Student: The target is flavodoxin from Bacillales: MRNILIAYTSMTGNTEELAEIAKVVLTGRGFDVTVKTFDAEAIAAKEFLAYDGILFGTYTYDDGNLPYEIEETYDDLDTVSFTDKVVGVFGSGDSCYYEFCHATDLMAEKFTEVGAHVVDSIVKVDLDAQQADVDRMQAMVNMFCDAIDQRLEDSCA

The starting minibinder is: GEEQARILAELVDIQFEFQRLIREVKDAEAKKELMESFRRAKRLRIDMKKYAKAGLNEEFERNYEEFREIGRRITRRLERLLGRRLDFNL

Backbone model:
Amino acid sequence: MRNILIAYTSMTGNTEELAEIAKVVLTGRGFDVTVKTFDAEAIAAKEFLAYDGILFGTYTYDDGNLPYEIEETYDDLDTVSFTDKVVGVFGSGDSCYYEFCHATDLMAEKFTEVGAHVVDSIVKVDLDAQQADVDRMQAMVNMFCDAIDQRLEDSCA
Amino acid sequence: GEEQARILAELVDIQFEFQRLIREVKDAEAKKELMESFRRAKRLRIDMKKYAKAGLNEEFERNYEEFREIGRRITRRLERLLGRRLDFNL
């Protein structure tokens, strides 16, 4: 089954816009997409286990720290295994700050530590997305889809 | 417009300050309740940005009014819990 979770938190709506782009691409590729936001509810780390792939979006708080909305989930990821999961990471920030989009790096590192295949392209958008940012987001989501389809093909061998 | 963009920028700054102050709250149940109000205020403001882009000015103003009401309640609760005077432009 090609079951995908898009999970995100957004401060200004910029990360949410990226999540919307991701949903369009995934739906167009025939994936079963669930969208959840930490902005509406807590999302427990073990909820991610129901999905073949996760697209995770976050803004960066303060000078490189995780948003409060995702701190508990970040910590709880240590209690689950993402073996056989594909993860893509994206987010927005302000390049005037020292630690541009550092929360995305922290999340990518965490998912890697717990066994996920993290797509080797973190999408980092400075303020409002421009056309080049949209193109990069679409490209990352397509890489994510290809990685899932490759794993499914390999497991059928 | 420019006025809506200025309002949105000011509200974002206030909301980052709310996040910082809520982290200082020690009472776990109070912190959970504040985070619920924080999330509601954030949703209102993100929708305000969408309304501004779409030219939906009445919807923008309704959300702004509700944001200010929630923000003032968050402020009063934080003042009591932290023992501080807080002066946000709400």

Tutor: Every structure and binding outcome here is a model's prediction rather than a measurement.

Student: The first trial makes binder mutations R23K, R43L and K53E. How should it rank against the reference, meaning the best design so far?

Tutor: Below the reference in predicted binding. K23 still meets target Y68 and E71, but loses arginine's contact with Y61 and its hydrogen bond to the L66 backbone. L43 and E53 give up salt bridges to target E16 and E17. Shedding positive charge near these acidic residues may hurt, though no mutation is isolated.

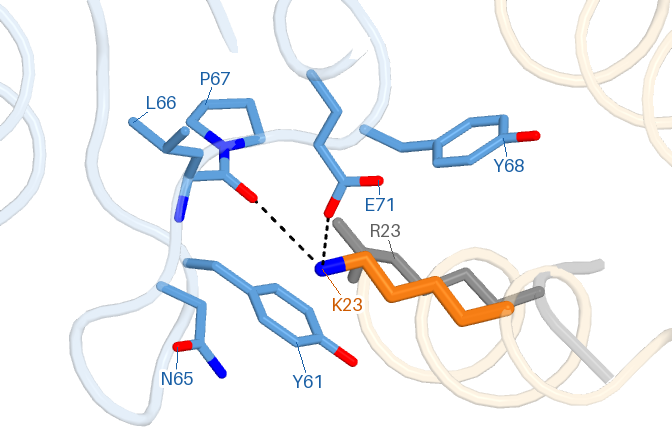
R23K is shown near target Y61, L66, Y68 and E71, with the old side chain gray, the new one orange and target residues blue. The close-ups each come from a single predicted structure, whose polar contacts are dashed; a bond that most other predictions lack is treated as absent in the text.

Student: Briefly: Q19L, R39Q and K53Q, and binding?

Tutor: They improve predicted binding, and all three enter the reference. L19 keeps target Y68 as a packing partner but loses Y61 and glutamine's hydrogen bonds. Q39 stays against target D39 and trades a hydrogen bond to the target's F38 backbone for one to E69. Q53 drops the bridge to target E17, while binder F38 gains contact with target M11. Nonpolar packing may offset the lost polar bonds, but the credit belongs to the set.

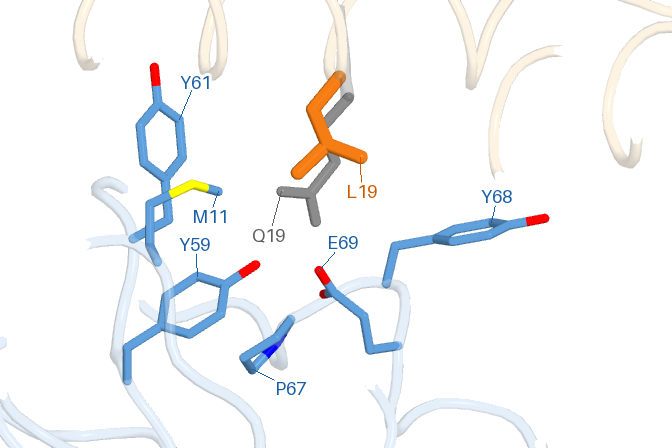
Q19L is shown near target Y59, Y61 and Y68.

Student: Would F16Y, L19K and K31R be a step backward?

Tutor: Yes, predicted binding worsens greatly. In the binder's first helix, Y16 retains target M11 and Y61, while K19 moves from Y68 to Y61. R31 loses what was only a glancing contact with target Y68. Placing a charge among aromatic rings may be costly, even though binder K42 gains hydrogen bonds.

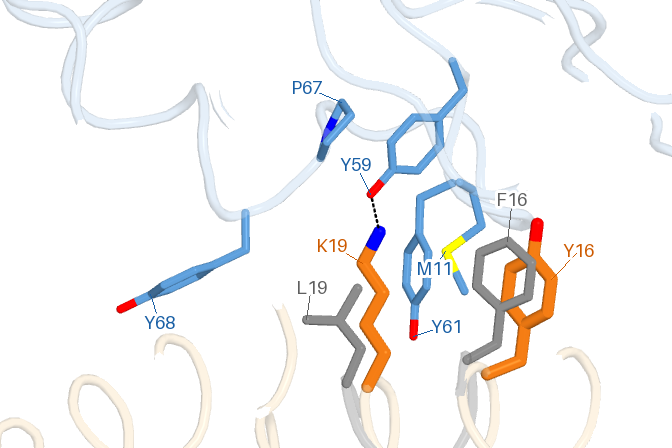
L19K and F16Y are shown near target M11, Y61 and Y68.

Student: Is the Q39H, R45K, K50M variant a poorer binder than the reference?

Tutor: Yes, it is predicted to be poorer. All three sit in the binder's second helix. H39 still touches target D39 and E69 but loses the hydrogen bond. K45 keeps the bond to the target's M11 backbone without the packing, and neutral M50 cannot form salt bridges with E16 and E20. Any of these losses could contribute.

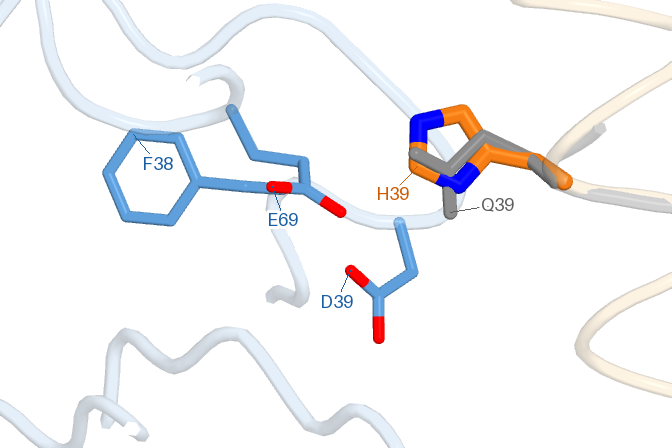
Q39H is shown near target F38, D39 and E69.

Student: True or false: the L19M, K50R variant binds less tightly than the reference.

Tutor: False; it is predicted to bind more tightly, and both mutations carry forward. M19 reaches target Y61 as well as Y68, perhaps because methionine is longer and more flexible than leucine. R50 preserves the bridges to target E16 and E20, and binder R23 recovers a bond to the target's L66 backbone that the second trial lost. Either mutation could supply the gain.

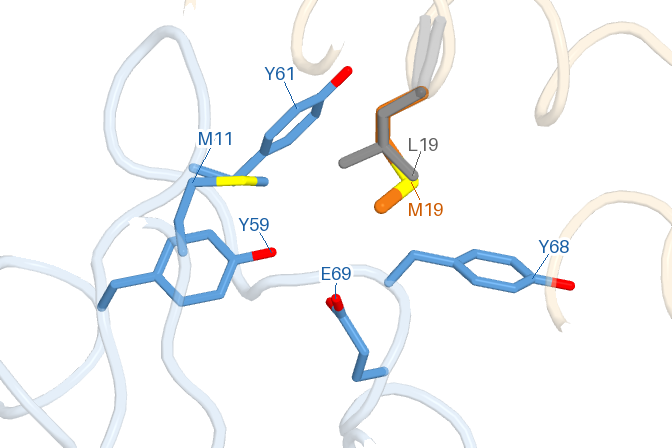
L19M is shown near target Y61 and Y68.

Student: What verdict would you give R23K with Q39M?

Tutor: Strongly unfavourable; predicted binding falls a long way. K23 again loses target Y61 and the L66 backbone bond, suggesting that arginine's broad, flat tip offers more than charge. M39 rests against target D39 and E69 but has no amide to hydrogen-bond with E69.

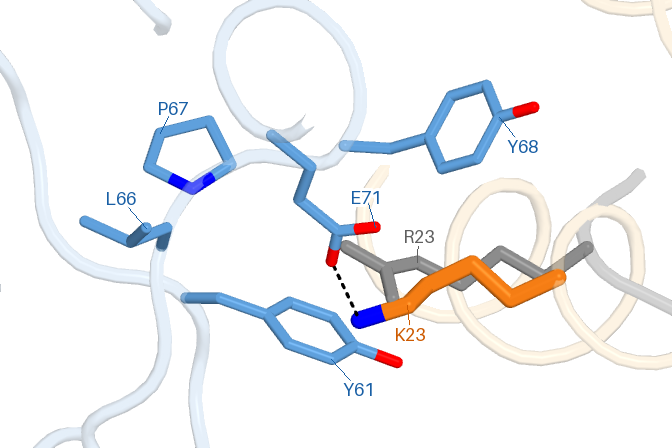
R23K is shown near target Y61, L66 and E71.

Student: How should K31E with M35R rank?

Tutor: Below the reference, by prediction. Binder K31 and M35 both lie against target Y68. R35 keeps that contact, while E31 loses it. Glutamate's shorter, negative side chain may suit this acidic neighbourhood poorly, though the new charge at binder position 35 could also matter.

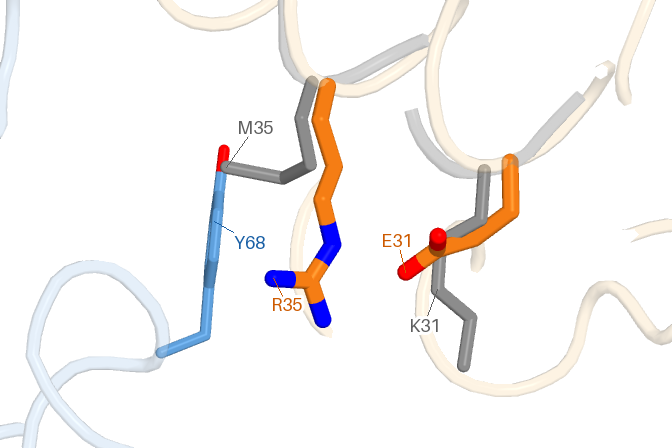
M35R and K31E are shown with target Y68.

Student: Briefly: what do R43Y and I46V do to binding?

Tutor: They severely impair predicted binding. In the reference, R43 pairs with target E16, and I46 covers the target loop at M11, T12 and G13. Tyrosine removes a charge and valine shortens a nonpolar side chain, but the variant cannot be placed reliably, so its contacts offer no explanation.

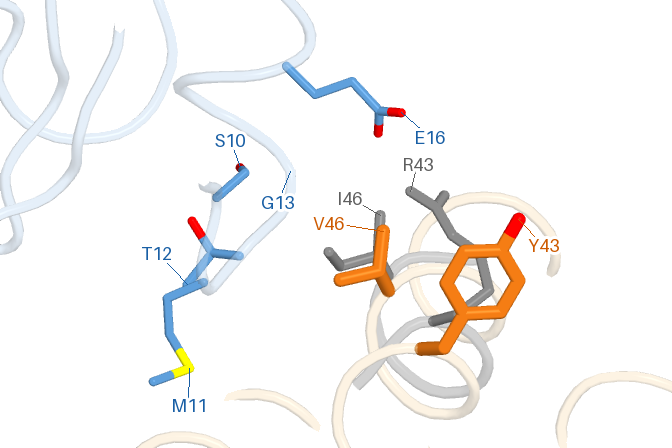
I46V and R43Y are shown with target M11, T12, G13 and E16.

Student: Would M35R, I46R and T75V set the binder back?

Tutor: Yes, modelled binding worsens sharply. R46 gains a salt bridge to target E16 and keeps G13, but leaves M11 and T12. R35 remains on target Y68, and binder position 75, in the third helix, has no lasting contact before or after. The target loop may prefer a nonpolar partner; the extra bridge does not rescue this combination.

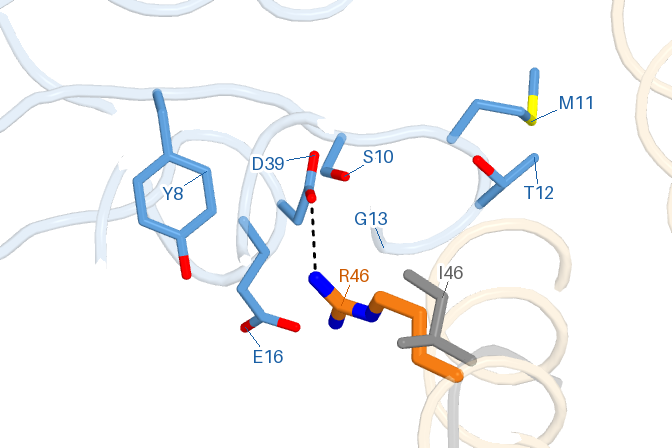
I46R is shown near target M11, T12, G13 and E16.

Student: Is the F16I, M35L, R43I variant a poorer binder?

Tutor: Yes, much poorer in the predictions. I16 keeps target Y61 but loses M11, as binder F38 also loses M11. L35 preserves the contact with target Y68, whereas I43 gives up the E16 bridge and only grazes D39. Uncovering the target's methionine and removing a charge pair are both plausible costs.

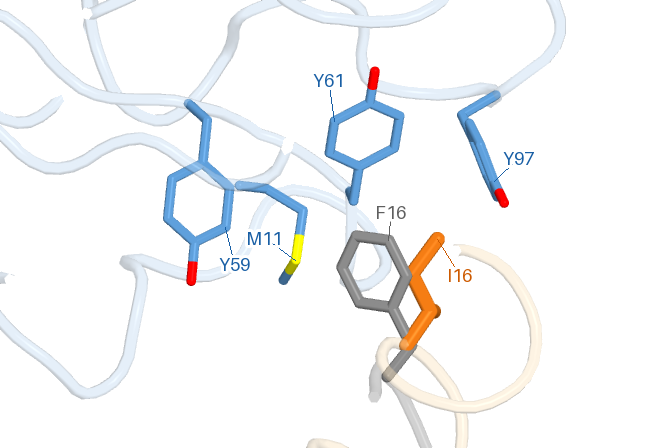
F16I is shown near target M11 and Y61.

Student: True or false: R23M, K42F and K49F make binding less tight.

Tutor: True, it is expected to be far less tight. In the reference, R23 pairs with target E71, K42 with target D39 and E69, and K49 with target D128. Each also hydrogen-bonds to the target's backbone. Nonpolar side chains can do neither job, which may explain the drop, but there is no dependable pose to inspect.

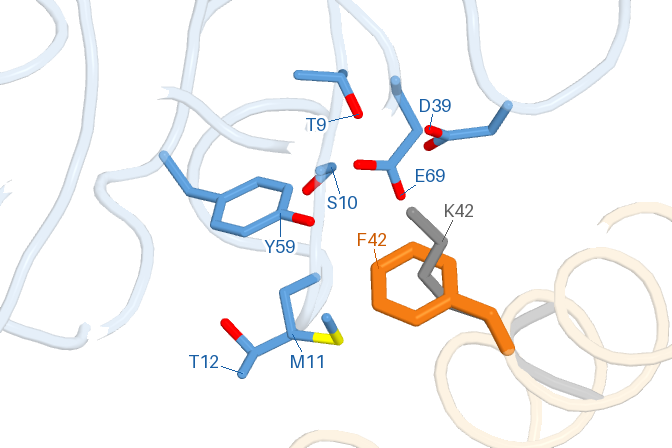
K42F is shown near target S10, D39 and E69, with the variant laid onto the earlier design's pose.

Student: What is your verdict on F16Q, M19W and R23V?

Tutor: Very unfavourable; computed binding drops steeply. Q16 gains a backbone hydrogen bond with target Y61 but loses M11. W19 still spans target Y61 and Y68, while the short V23 loses all of arginine's contacts. Keeping both tyrosines covered at one position appears insufficient, and tryptophan's own effect is unresolved.

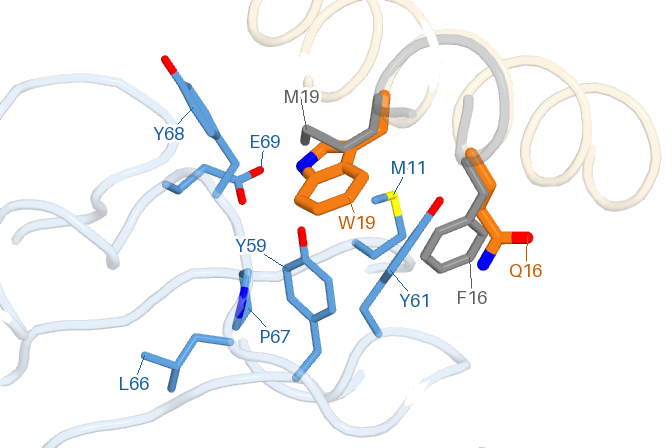
M19W and F16Q are shown near target M11, Y61 and Y68.

Student: Where should V12Q with R50I rank?

Tutor: Far below the reference in predicted binding. Q12 touches target T12 as valine does, but I50 loses the bridges to E16 and E20. Binder R45 and I46 also lose their contacts with target M11. Together with the earlier K50M variant, this suggests that binder position 50 benefits from a positive charge.

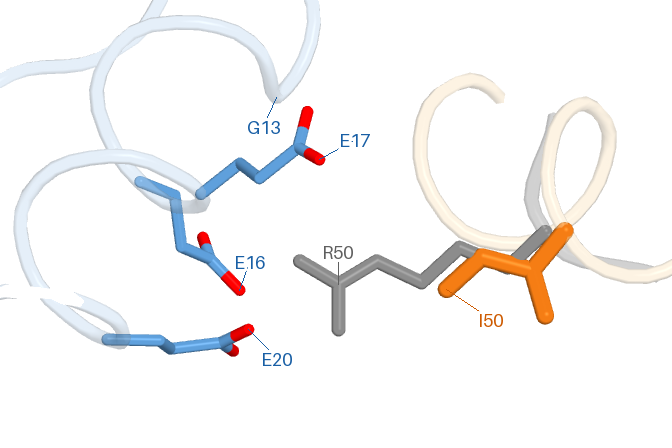
R50I is shown near target E16 and E20.

Student: Briefly: M35Q, R45K and K49E, and binding?

Tutor: They impair it greatly in the model, and the binder sits differently. Q35 touches target T12 instead of Y68. K45 and E49 leave the target's M11 and T12 backbone and merely brush the region around A40. Reversing the charge that faces target D128 could drive the move, though the mutations cannot be separated.

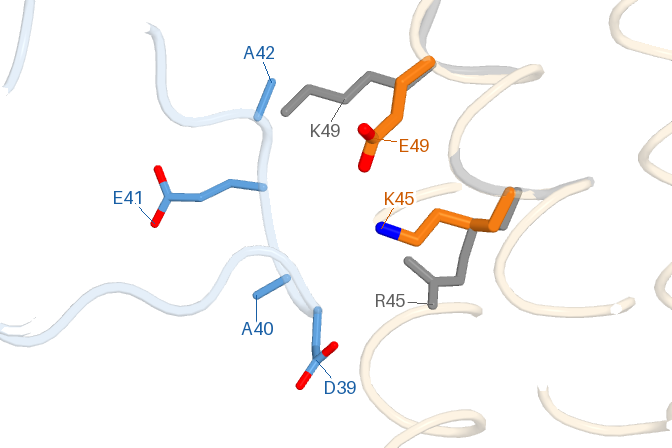
K49E and R45K are shown near target D39 and A40, with the old binder laid onto the new pose.

Student: Would M35F, Q39I and R45E be a step backward?

Tutor: Yes, a large one for predicted binding. F35 and I39 keep their packing partners, but the hydrogen bond to target E69 disappears. E45 cannot donate arginine's hydrogen bond to the target's M11 backbone. Binder M19 and R23 also lose target Y68, possibly because the rigid F35 ring alters the fit there.

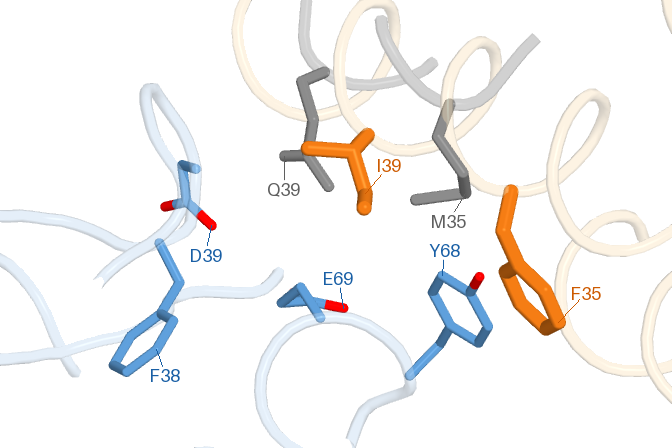
Q39I and M35F are shown near target D39, Y68 and E69.

Student: Is the R23A, K49R, R50K variant poorer than the reference?

Tutor: Yes, it is predicted to be far poorer. A23 loses every steady target contact, and K50 keeps target E16 but loses E20. R49 preserves lysine's interactions and adds a bridge to target E17. That gain apparently cannot offset the losses, and R49 might carry its own cost.

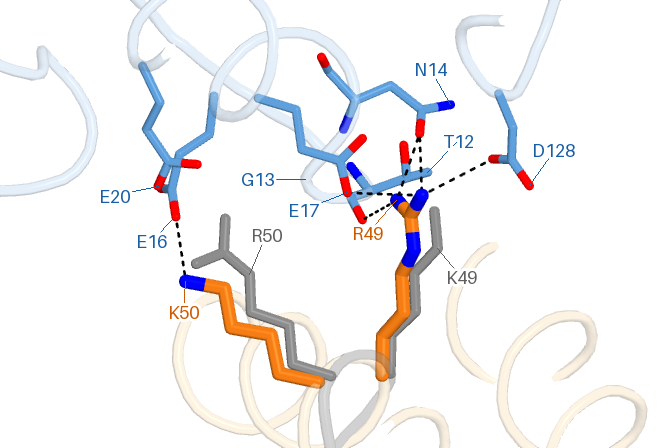
K49R and R50K are shown near target E16, E17, E20 and D128.

Student: True or false: the F16H, K31Y variant binds less tightly.

Tutor: True, according to the prediction. H16 retains target M11 but loses Y61, and Y31 no longer holds Y68. Binder R23 also loses its bond to the target's L66 backbone. Histidine's smaller, more polar ring may span M11 and Y61 less well than phenylalanine's.

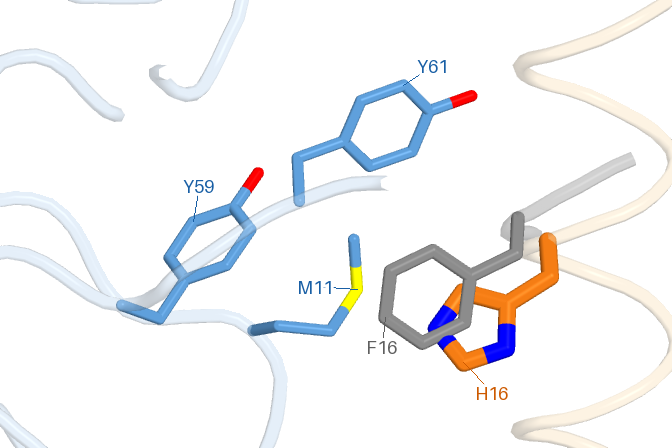
F16H is shown near target M11, Y59 and Y61.

Student: What verdict would you give R43F with K49R?

Tutor: Strongly unfavourable; predicted binding goes well down. F43 exchanges the bridge to target E16 for packing against D39 and A40, while R49 again adds target E17. Every variant replacing R43 fares worse, which points toward that lost bridge, although each includes other mutations.

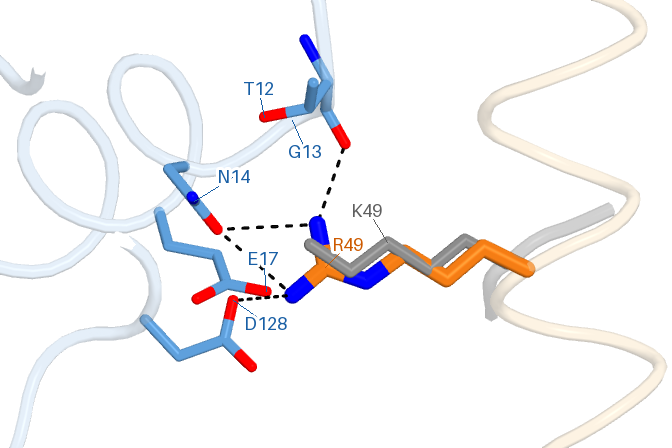
K49R is shown near target T12, N14, E17 and D128.

Student: Which design is best overall?

Tutor: The predictions favour the fifth trial's design, which differs from the start by Q19M, R39Q, K50R and K53Q and has a confidently modelled interface.

Its sequence is: GEEQARILAELVDIQFEFMRLIREVKDAEAKKELMESFQRAKRLRIDMKRYAQAGLNEEFERNYEEFREIGRRITRRLERLLGRRLDFNL

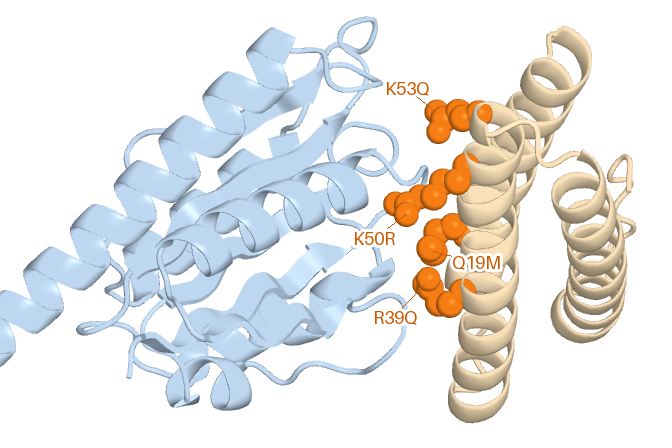
The whole final complex is shown with the target pale blue, the binder pale orange and side chains that differ from the start as orange spheres.

Student: What does this target want from a binder?

Tutor: The predictions favour nonpolar packing around target M11, Y61 and Y68, flanked by positive side chains. Because the mutations come in groups, each positional preference is an inference.

On the binder's first helix, they favour phenylalanine at 16 to span target M11 and Y61, methionine at 19 to reach both tyrosines, and arginine at 23 to combine packing, a backbone bond and a salt bridge.

On the second helix, they favour K31 and M35 against target Y68, nonpolar F38 and I46 against target M11, and glutamine at 39 to hydrogen-bond with target E69. Binder K42, R43, K49 and R50 supply positive partners for the target's acids, while R45 bonds to its backbone. The charge at binder position 53 appears dispensable.

They disfavour neutralising or reversing the other interface charges, shortening binder R23, and putting charges at binder positions 19, 35 or 46. A new salt bridge is no assurance of better predicted binding when established contacts are lost along the way.